# An antibody Fv against the helical face of a bacterial antitoxin

A surface that mixes acids, lysines and exposed hydrocarbon sets a binder conflicting demands. Nonpolar patches must be covered, while any charge buried beside them needs a partner to replace its water. The target here, the antitoxin subunit of a bacterial toxin-antitoxin system, presents such a surface, built mostly from helices.

Target sequence: MLQLIDIKLEIDRHIKRIEAILPDIQNWLPLQKEDLDDTEKVKTIDSFIYRFTKIQDKMGEKLFPAVLKEFQEYKPNMPLIDVLNKLEKFELIDNVDMWIDFRKLRNNLTHDYPDNEAEIIETINLSITTYFKMKNIYLKMLNATGVY

Starting Fv: VH: DVQLQESGPSLVKPSQTLSLTCSVTGDSIIRRSMSWIRKFPGNRLEYMGYVFSKDLKSYNPSLKSRISITRDTSKNQYYLDLNSVTTEDTATYYCANSLLVYWGQGTLVTVSA VL: DIVLTQSPATLSVTPGNSVSLSCRASQSLWGMLHWYQQKSHESPRLLIKYANIRTSGIPSRFSGSGSGTDFTLSINSVETEDFGMYFCQQGVSYPDTFGGGTKLEIK

Computed backbone of the complex, before any changes:
């Protein structure tokens, strides 16, 4: 319980920051190639990428194990795949493949694709919708563990 | 100038596989990802799933055992395969980009003996 | 799955009058709801994103409001080209879902 509260505070700081900039990005969607020529948009997009990455990492590395610990289902050094399988069993994520897809998307956001601005743009566009799916999972886990 | 166009058979027999193609012309931004949506008689829409890359796909759980969404980037084409169809799979099928902003015109597929 | 309930199912209006279409979600969407228009023999067209942001090129007579579970699409001074189907859509919880639609028709 106390561990979950500390993890919640960490994630909430990133959520607060990302949601302060999201209205600007939402106005620009769908992003176009020309948007990458606007320095202020690029700064805002880079902030989104940073916060998205931090939220996803903290959920997978800290929140998911801590939630299983509250359910008495966590073993020390439990592989991520086993953590995800148990969360799916508890219906806290839709399926393991969904979270693995979020991680692949997160990795695509952090790689430099020097020759394909269209690829970068579409990765960012997909990440905006993915953020809200991650937030929904986050809030479901807080509710399931009684941490508001 | 982005255009999406669905193609494939308009009639499929029960128990067969429904196979559709989405062809993309114009802006290359859309060519990275594609969603499939269907509209049943009576105007009910169902999100079927998407493909972003070979390794990044997502399927509606209600269809997971029967659906495959793939792509061929060299042809700018995306494919929907739905196995073991029944008359309840009769619908208009659309492809759309990941944000559901650009949609194809839709293709009616009737499943009938 | 998040259920989106649209009402009314059919709305008859004389051109020039204003209307409101309702979408209610089975759980909070925090404003992450989108509105589509589909005219006969056309593909869906995104009108309003994120509850209240008009998509580029959408006339100002369309507006959206709401948060949480209750959302409204308003059309001020309906024009003849506005008749057709209207759908709400959410992407907050997988799978994405749509409302059952409201048919806007001439009175």
């Amino acid at each position: 319980m106390l561990q979950l509260i500390d993890i919640k505070l960490e994630i909430d700081r990133h959520i607060k920051r990302i949601e302060a900039i999201l209205p600007d990005i939402q106005n620009w969607l769908p992003l176009q190639k020309e948007d990458l020529d606007d320095t202020e948009k690029v700064k805002t997009i880079d902030s989104f990428i940073y916060r998205f990455t931090k939220i996803q990492d903290k959920m997978g590395e800290k929140l998911f194990p801590a939630v299983l610990k509250e359910f008495q289902e966590y073993k020390p050094n439990m592989p991520l795949i086993d953590v995800l399988n148990k969360l799916e069993k508890f219906e806290l994520i839709d399926n393991v493949d969904m979270w693995i897809d979020f991680r692949k998307l997160r990795n695509n956001l952090t790689h430099d694709y020097p020759d394909n601005e269209a690829e970068i743009i579409e990765t960012i566009n997909l990440s905006i919708t993915t953020y809200f799916k991650m937030k929904n999972i986050y809030l479901k886990m807080l509710n399931a563990t009684g941490v508001y | 100038d982005v255009q999406l166009q669905e193609s494939g058979p308009s009639l499929v027999k029960p128990s067969q596989t429904l196979s559709l193609t989405c062809s993309v012309t114009g802006d290359s931004i859309i060519r990275r990802s594609m969603s499939w949506i269907r509209k049943f008689p009576g105007n009910r829409l169902e999100y079927m799933g998407y493909v972003f890359s070979k390794d990044l796909k997502s399927y509606n759980p209600s269809l997971k055992s029967r659906i495959s969404i793939t792509r061929d980037t060299s042809k700018n084409q995306y494919y929907l395969d739905l196995n073991s169809v029944t008359t309840e799979d009769t619908a208009t099928y659309y492809c759309a980009n990941s944000l559901l902003v650009y949609w194809g015109q839709g293709t009616l597929v009737t499943v009938s003996a | 799955d998040i259920v989106l309930t649209q009402s009314p199912a059919t709305l008859s209006v004389t051109p020039g009058n204003s209307v409101s279409l309702s979408c209610r979600a089975s759980q909070s969407l925090w404003g992450m709801l989108h509105w589509y228009q589909q005219k006969s023999h056309e593909s869906p067209r995104l009108l309003i994103k994120y509850a209240n942001i008009r998509t580029s090129g959408i006339p100002s007579r369309f507006s959206g409001s709401g948060s949480g579970t209750d959302f409204t699409l308003s059309i001020n001074s309906v024009e003849t080209e506005d008749f057709g189907m209207y759908f709400c859509q959410q992407g907050v919880s997988y799978p994405d879902t749509f409302g059952g639609g409201t048919k806007l028709e001439i009175k």

Every structure and outcome here comes from a computed model of the interface, not from measurement. Binder residues carry H: or L: for the heavy or light chain, and target residues have no prefix. Numbering runs sequentially along each chain and follows no antibody scheme.

At the start, the heavy chain covers the region around E122 and L126, while the light chain meets Q26, L29 and the helix from F132 to L139. Each trial is compared with the parent sequence, the best design up to that point.

## CDR-L3 and the surroundings of K133

In trial 1, the predicted outcome of L:S93A is improved engagement of the target, and the change is carried forward. Serine and alanine both only graze N136 from this position in CDR-L3, so the contacts do not explain the gain.

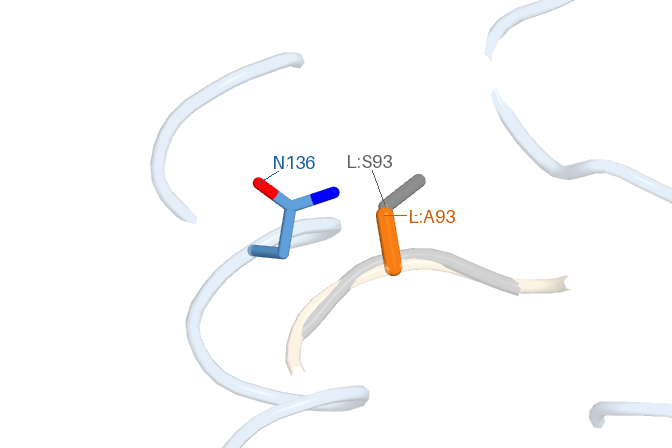
L:S93A beside N136, with the old side chain in gray, the new one in orange and the target in blue. Here and below, any dashes link polar atoms that lie close in one sampled model; the text goes by what most predictions agree on, which may be fewer bonds.

Once H:Y50R, L:G91K and L:D96Q are made in trial 2, the modelled interaction is severely undermined. In the parent sequence, H:Y50 of CDR-H2 rests on L126, while K133 forms a hydrogen bond with the L:G91 backbone and a salt bridge with L:D96. The variant cannot be placed reliably. Removing an acid and adding two bases around a target lysine plausibly turns attraction into repulsion.

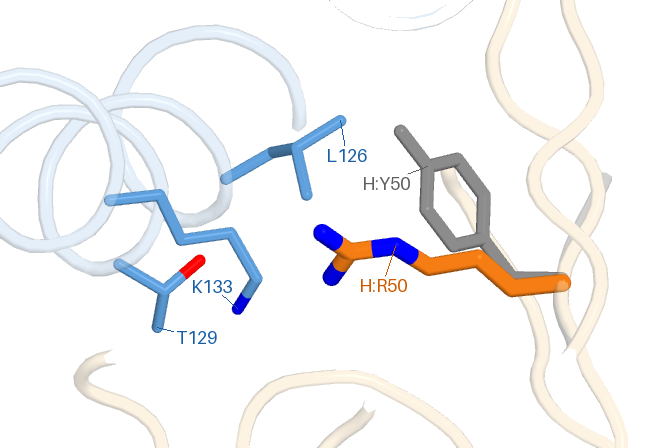
H:Y50R with L126, T129 and K133, the variant overlaid on the earlier design's pose.

Trial 3 tries L:G91A, L:Y94Q and L:D96S; predicted binding drops sharply. No dependable arrangement emerges. The changes remove the ring lying against M98 and the acid paired with K133, and add a methyl group where the backbone meets that lysine. Any of these could contribute.

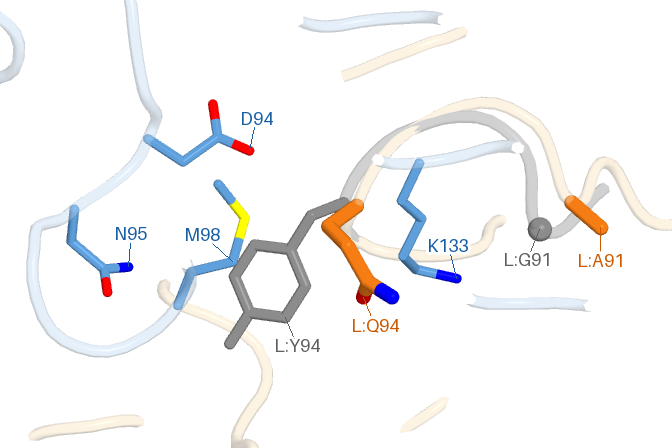
L:Y94Q and L:G91A with D94, N95, M98 and K133, overlaid on the earlier design's pose.

## The light-chain framework at Q26 and L29

In silico, L:K49R in trial 4 should lower affinity. This framework lysine donates hydrogen bonds to the backbone of Q26, N27 and L29. Arginine misses N27, perhaps because its flat guanidinium fits the clustered carbonyls less well than a compact ammonium group. Elsewhere, H:S33 gains packing against E122, but H:R32 loses it and H:V101 leaves P30.

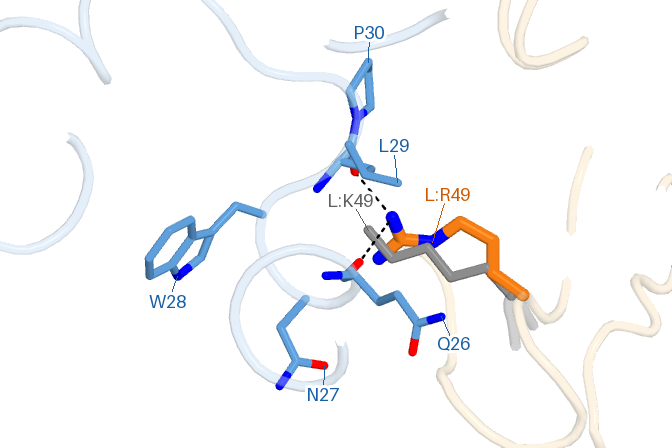
L:K49R beside the target segment from Q26 to P30.

## Heavy-chain loops at E122 and K104

In trial 5, H:R32K, H:F52L and H:D55E are predicted to leave the binder about as potent as before, and the parent sequence stays. In CDR-H1, lysine keeps E122 and trades E119 for A118. In CDR-H2, leucine retains the phenylalanine's contacts with E122, T123 and L126, though not E119, and the backbone hydrogen bond from H:55 to K104 lapses. H:L56 shifts from D101 to K104 and N108, and H:S98 meets L126. Each change preserves charge or nonpolar character, and the gains and losses may cancel.

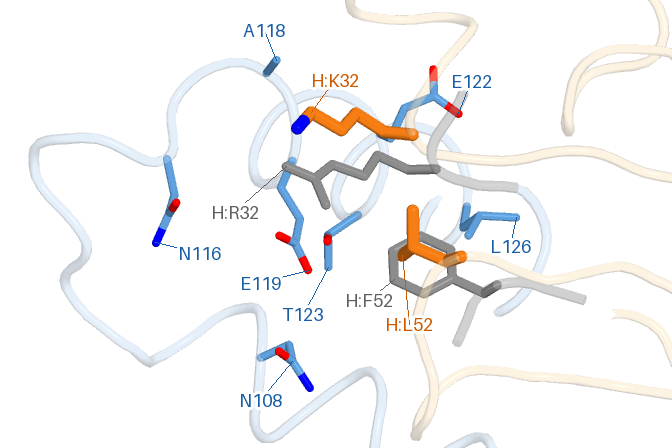
H:F52L and H:R32K among target residues including A118, E119, E122, T123 and L126.

## The patch around F132

With L:W30E in trial 6, predicted engagement fades greatly. The CDR-L1 tryptophan spreads over F132, K135, N136 and L139. Glutamate offers a salt bridge to K135, but gives up that coverage and lies near the like charge of E19. The heavy chain also loses contacts with E122 and P30. An ion pair appears to be a poor substitute for the broad indole ring.

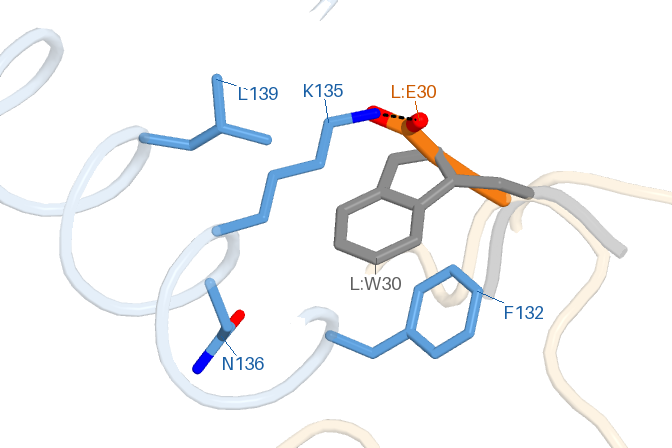
L:W30E with F132, K135, N136 and L139.

The computed outcome of H:S33T, L:Y50L and L:Y94T in trial 7 is a loss. H:T33 lacks the serine's hydrogen bond to E122. In CDR-L2, L:L50 keeps Q26 but exchanges L29 for F132, while L:T94 replaces packing against M98 with a backbone hydrogen bond to D94. L:W30 also slips off F132 and K135, and new hydrogen bonds to N136 apparently do not compensate.

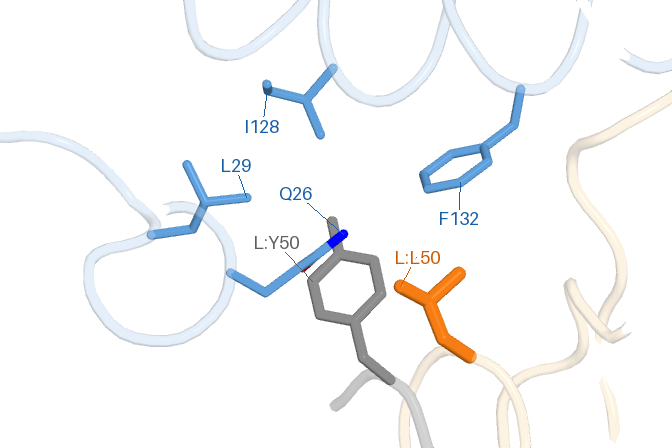
L:Y50L with Q26, L29, I128 and F132.

## CDR-H1, CDR-H3 and CDR-L3

Once H:R31G, H:L99H and L:Y94W are made in trial 8, the modelled interaction is strengthened, and all three enter the parent sequence. H:R31 has no lasting contact, whereas glycine brushes N116, A118, E119 and E122. In CDR-H3, histidine gives up L29 but keeps P30 and N125, bringing a polar ring near E122. The larger ring of L:W94 reaches K133 as well as M98.

H:S33 also gains packing and a backbone hydrogen bond with E122 as H:R32 eases away, and H:S58 bonds to D101. Glycine may let CDR-H1 settle closer, but the credit cannot be assigned to one change.

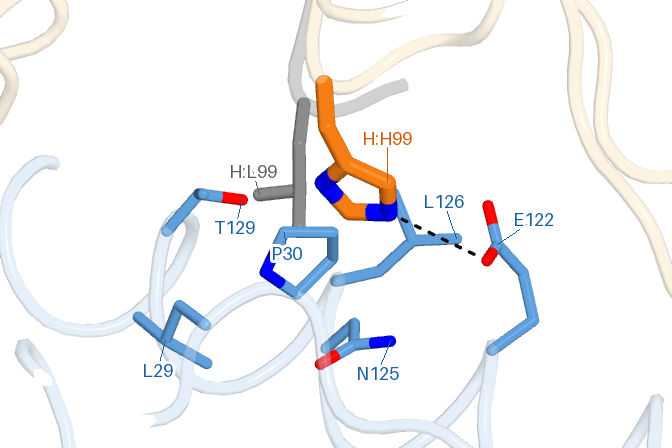
H:L99H with L29, P30, E122, N125, L126 and T129.

Trial 9 tries H:R32S, H:S33E and L:D96S; binding drops steeply, per the model. The variant's placement is uncertain. In the parent sequence, H:R32 only skims the target, but H:S33 holds E122 through both backbone and side chain, and L:D96 pairs with K133. Setting an acid against E122 while taking one from K133 probably spoils both polar sites.

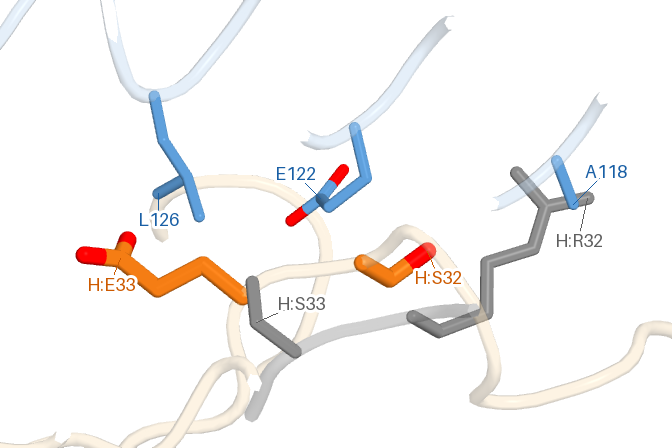
H:S33E and H:R32S with A118, E122 and L126, overlaid on the earlier design's pose.

In silico, H:G31W, H:H99I and L:V92K in trial 10 should lower affinity greatly. Without a trustworthy complex, only the old contacts offer clues. Tryptophan may crowd the approach to A118 and E119, isoleucine removes a hydrogen-bonding ring beside P30 and N125, and lysine replaces the valine on N136 with a positive charge near K133.

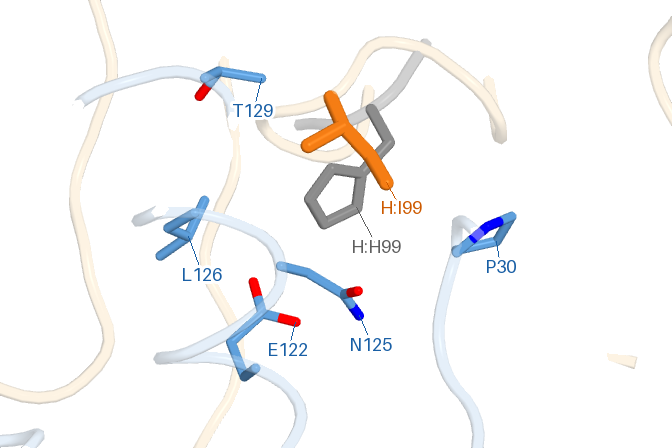
H:H99I with P30, E122, N125, L126 and T129.

In trial 11, L:V92I renders the binder neither clearly more nor less potent in the prediction, and valine is retained. Both branched side chains lie against N136, and the extra carbon finds no new partner.

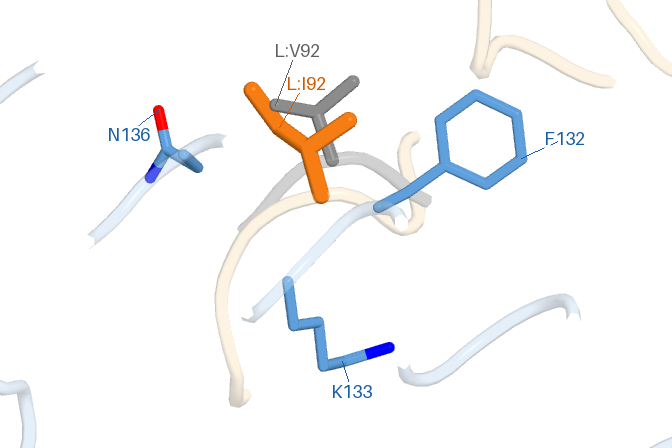
L:V92I with F132, K133 and N136.

## CDR-H1, CDR-H2 and the light-chain flank

With H:S33R, H:F52V and L:Y50S in trial 12, expected engagement fades drastically. The modelled Fv moves to the target's C-terminal end, where H:R33 bonds to N143, A144 and T145, H:V52 meets A144, and L:S50 grazes Y148. Replacing the small partner of E122 while removing the rings over L126 and L29 may leave too little fit to the original site.

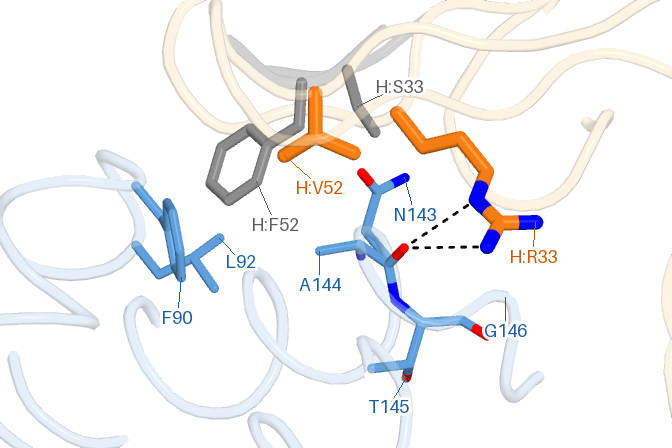
H:S33R and H:F52V near N143, A144 and T145, with the old binder overlaid on the new pose.

For H:I30G, H:R32W and H:L56P in trial 13, the predicted outcome is a loss. Glycine gives up slight contacts with N116 and A118, tryptophan adds packing against E119 and E122, and proline still meets K104. However, the backbone hydrogen bond from H:S33 to E122 disappears, suggesting that the added surface comes at a cost in loop geometry.

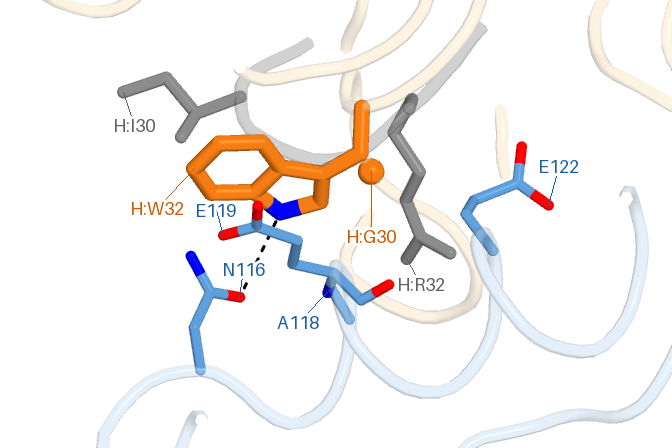
H:R32W and H:I30G with N116, A118, E119 and E122.

Once H:L56I and L:M32A are made in trial 14, the computed interaction is strengthened, and both are kept. Each position retains its partner, K104 for H:I56 and F132 for L:A32 in CDR-L1. The new packing comes from neighbours: H:F52 on L105, H:D55 on K104 and L:Y50 on F132. Reshaping one side chain and shortening the other may let these residues close in.

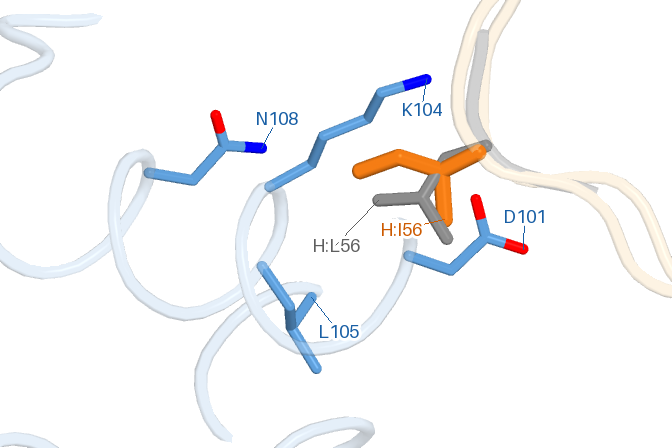
H:L56I with D101, K104, L105 and N108.

## CDR-H3 between E122 and K133

Trial 15 tries H:S98R; predicted binding drops. Serine lightly touches E122 and L126. Arginine lies against L126 but brings its charge close to K133. Next door, H:H99 trades P30 and a hydrogen bond to E122 for contacts with L126 and T129, while L:I53 leaves N27. Repulsion and the disturbed histidine are both plausible causes.

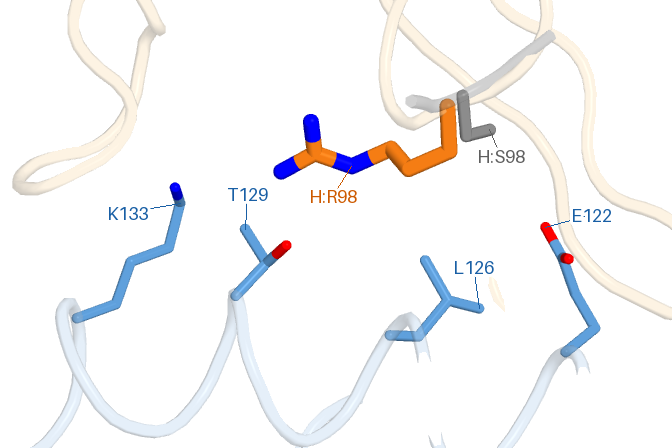
H:S98R with E122, L126, T129 and K133.

## The whole interface

The best design comes from trial 14 and is predicted to bind far better than the start. It carries H:R31G, H:L56I, H:L99H, L:M32A, L:S93A and L:Y94W.

Final Fv: VH: DVQLQESGPSLVKPSQTLSLTCSVTGDSIIGRSMSWIRKFPGNRLEYMGYVFSKDIKSYNPSLKSRISITRDTSKNQYYLDLNSVTTEDTATYYCANSHLVYWGQGTLVTVSA VL: DIVLTQSPATLSVTPGNSVSLSCRASQSLWGALHWYQQKSHESPRLLIKYANIRTSGIPSRFSGSGSGTDFTLSINSVETEDFGMYFCQQGVAWPDTFGGGTKLEIK

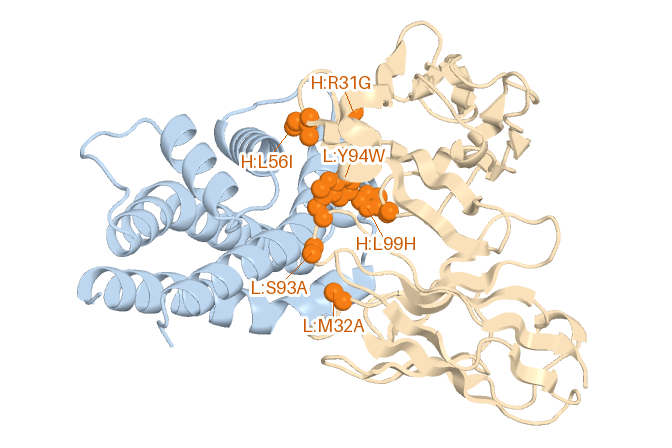
The final complex, with the target pale blue, the binder pale orange and side chains that differ from the start as orange spheres.

The predictions favor a binder that satisfies two opposite charges. E122 takes hydrogen bonds from the small H:S33 and the polar ring of H:H99, while K133 takes the acid L:D96 and the backbone of L:G91. Around them, aromatic rings at L:50 and L:94 and a sizeable hydrophobe at H:52 supply packing, accompanied by small residues at H:31 and L:32 and isoleucine at H:56. These preferences are inferred from grouped changes. Single changes give more direct support for tryptophan at L:30, lysine at L:49 and alanine at L:93, and allow either valine or isoleucine at L:92.

The predictions disfavor new positive charge near K133, removal of its acidic partner, larger or charged residues at H:33, and an acid in place of the ring covering F132 and L139.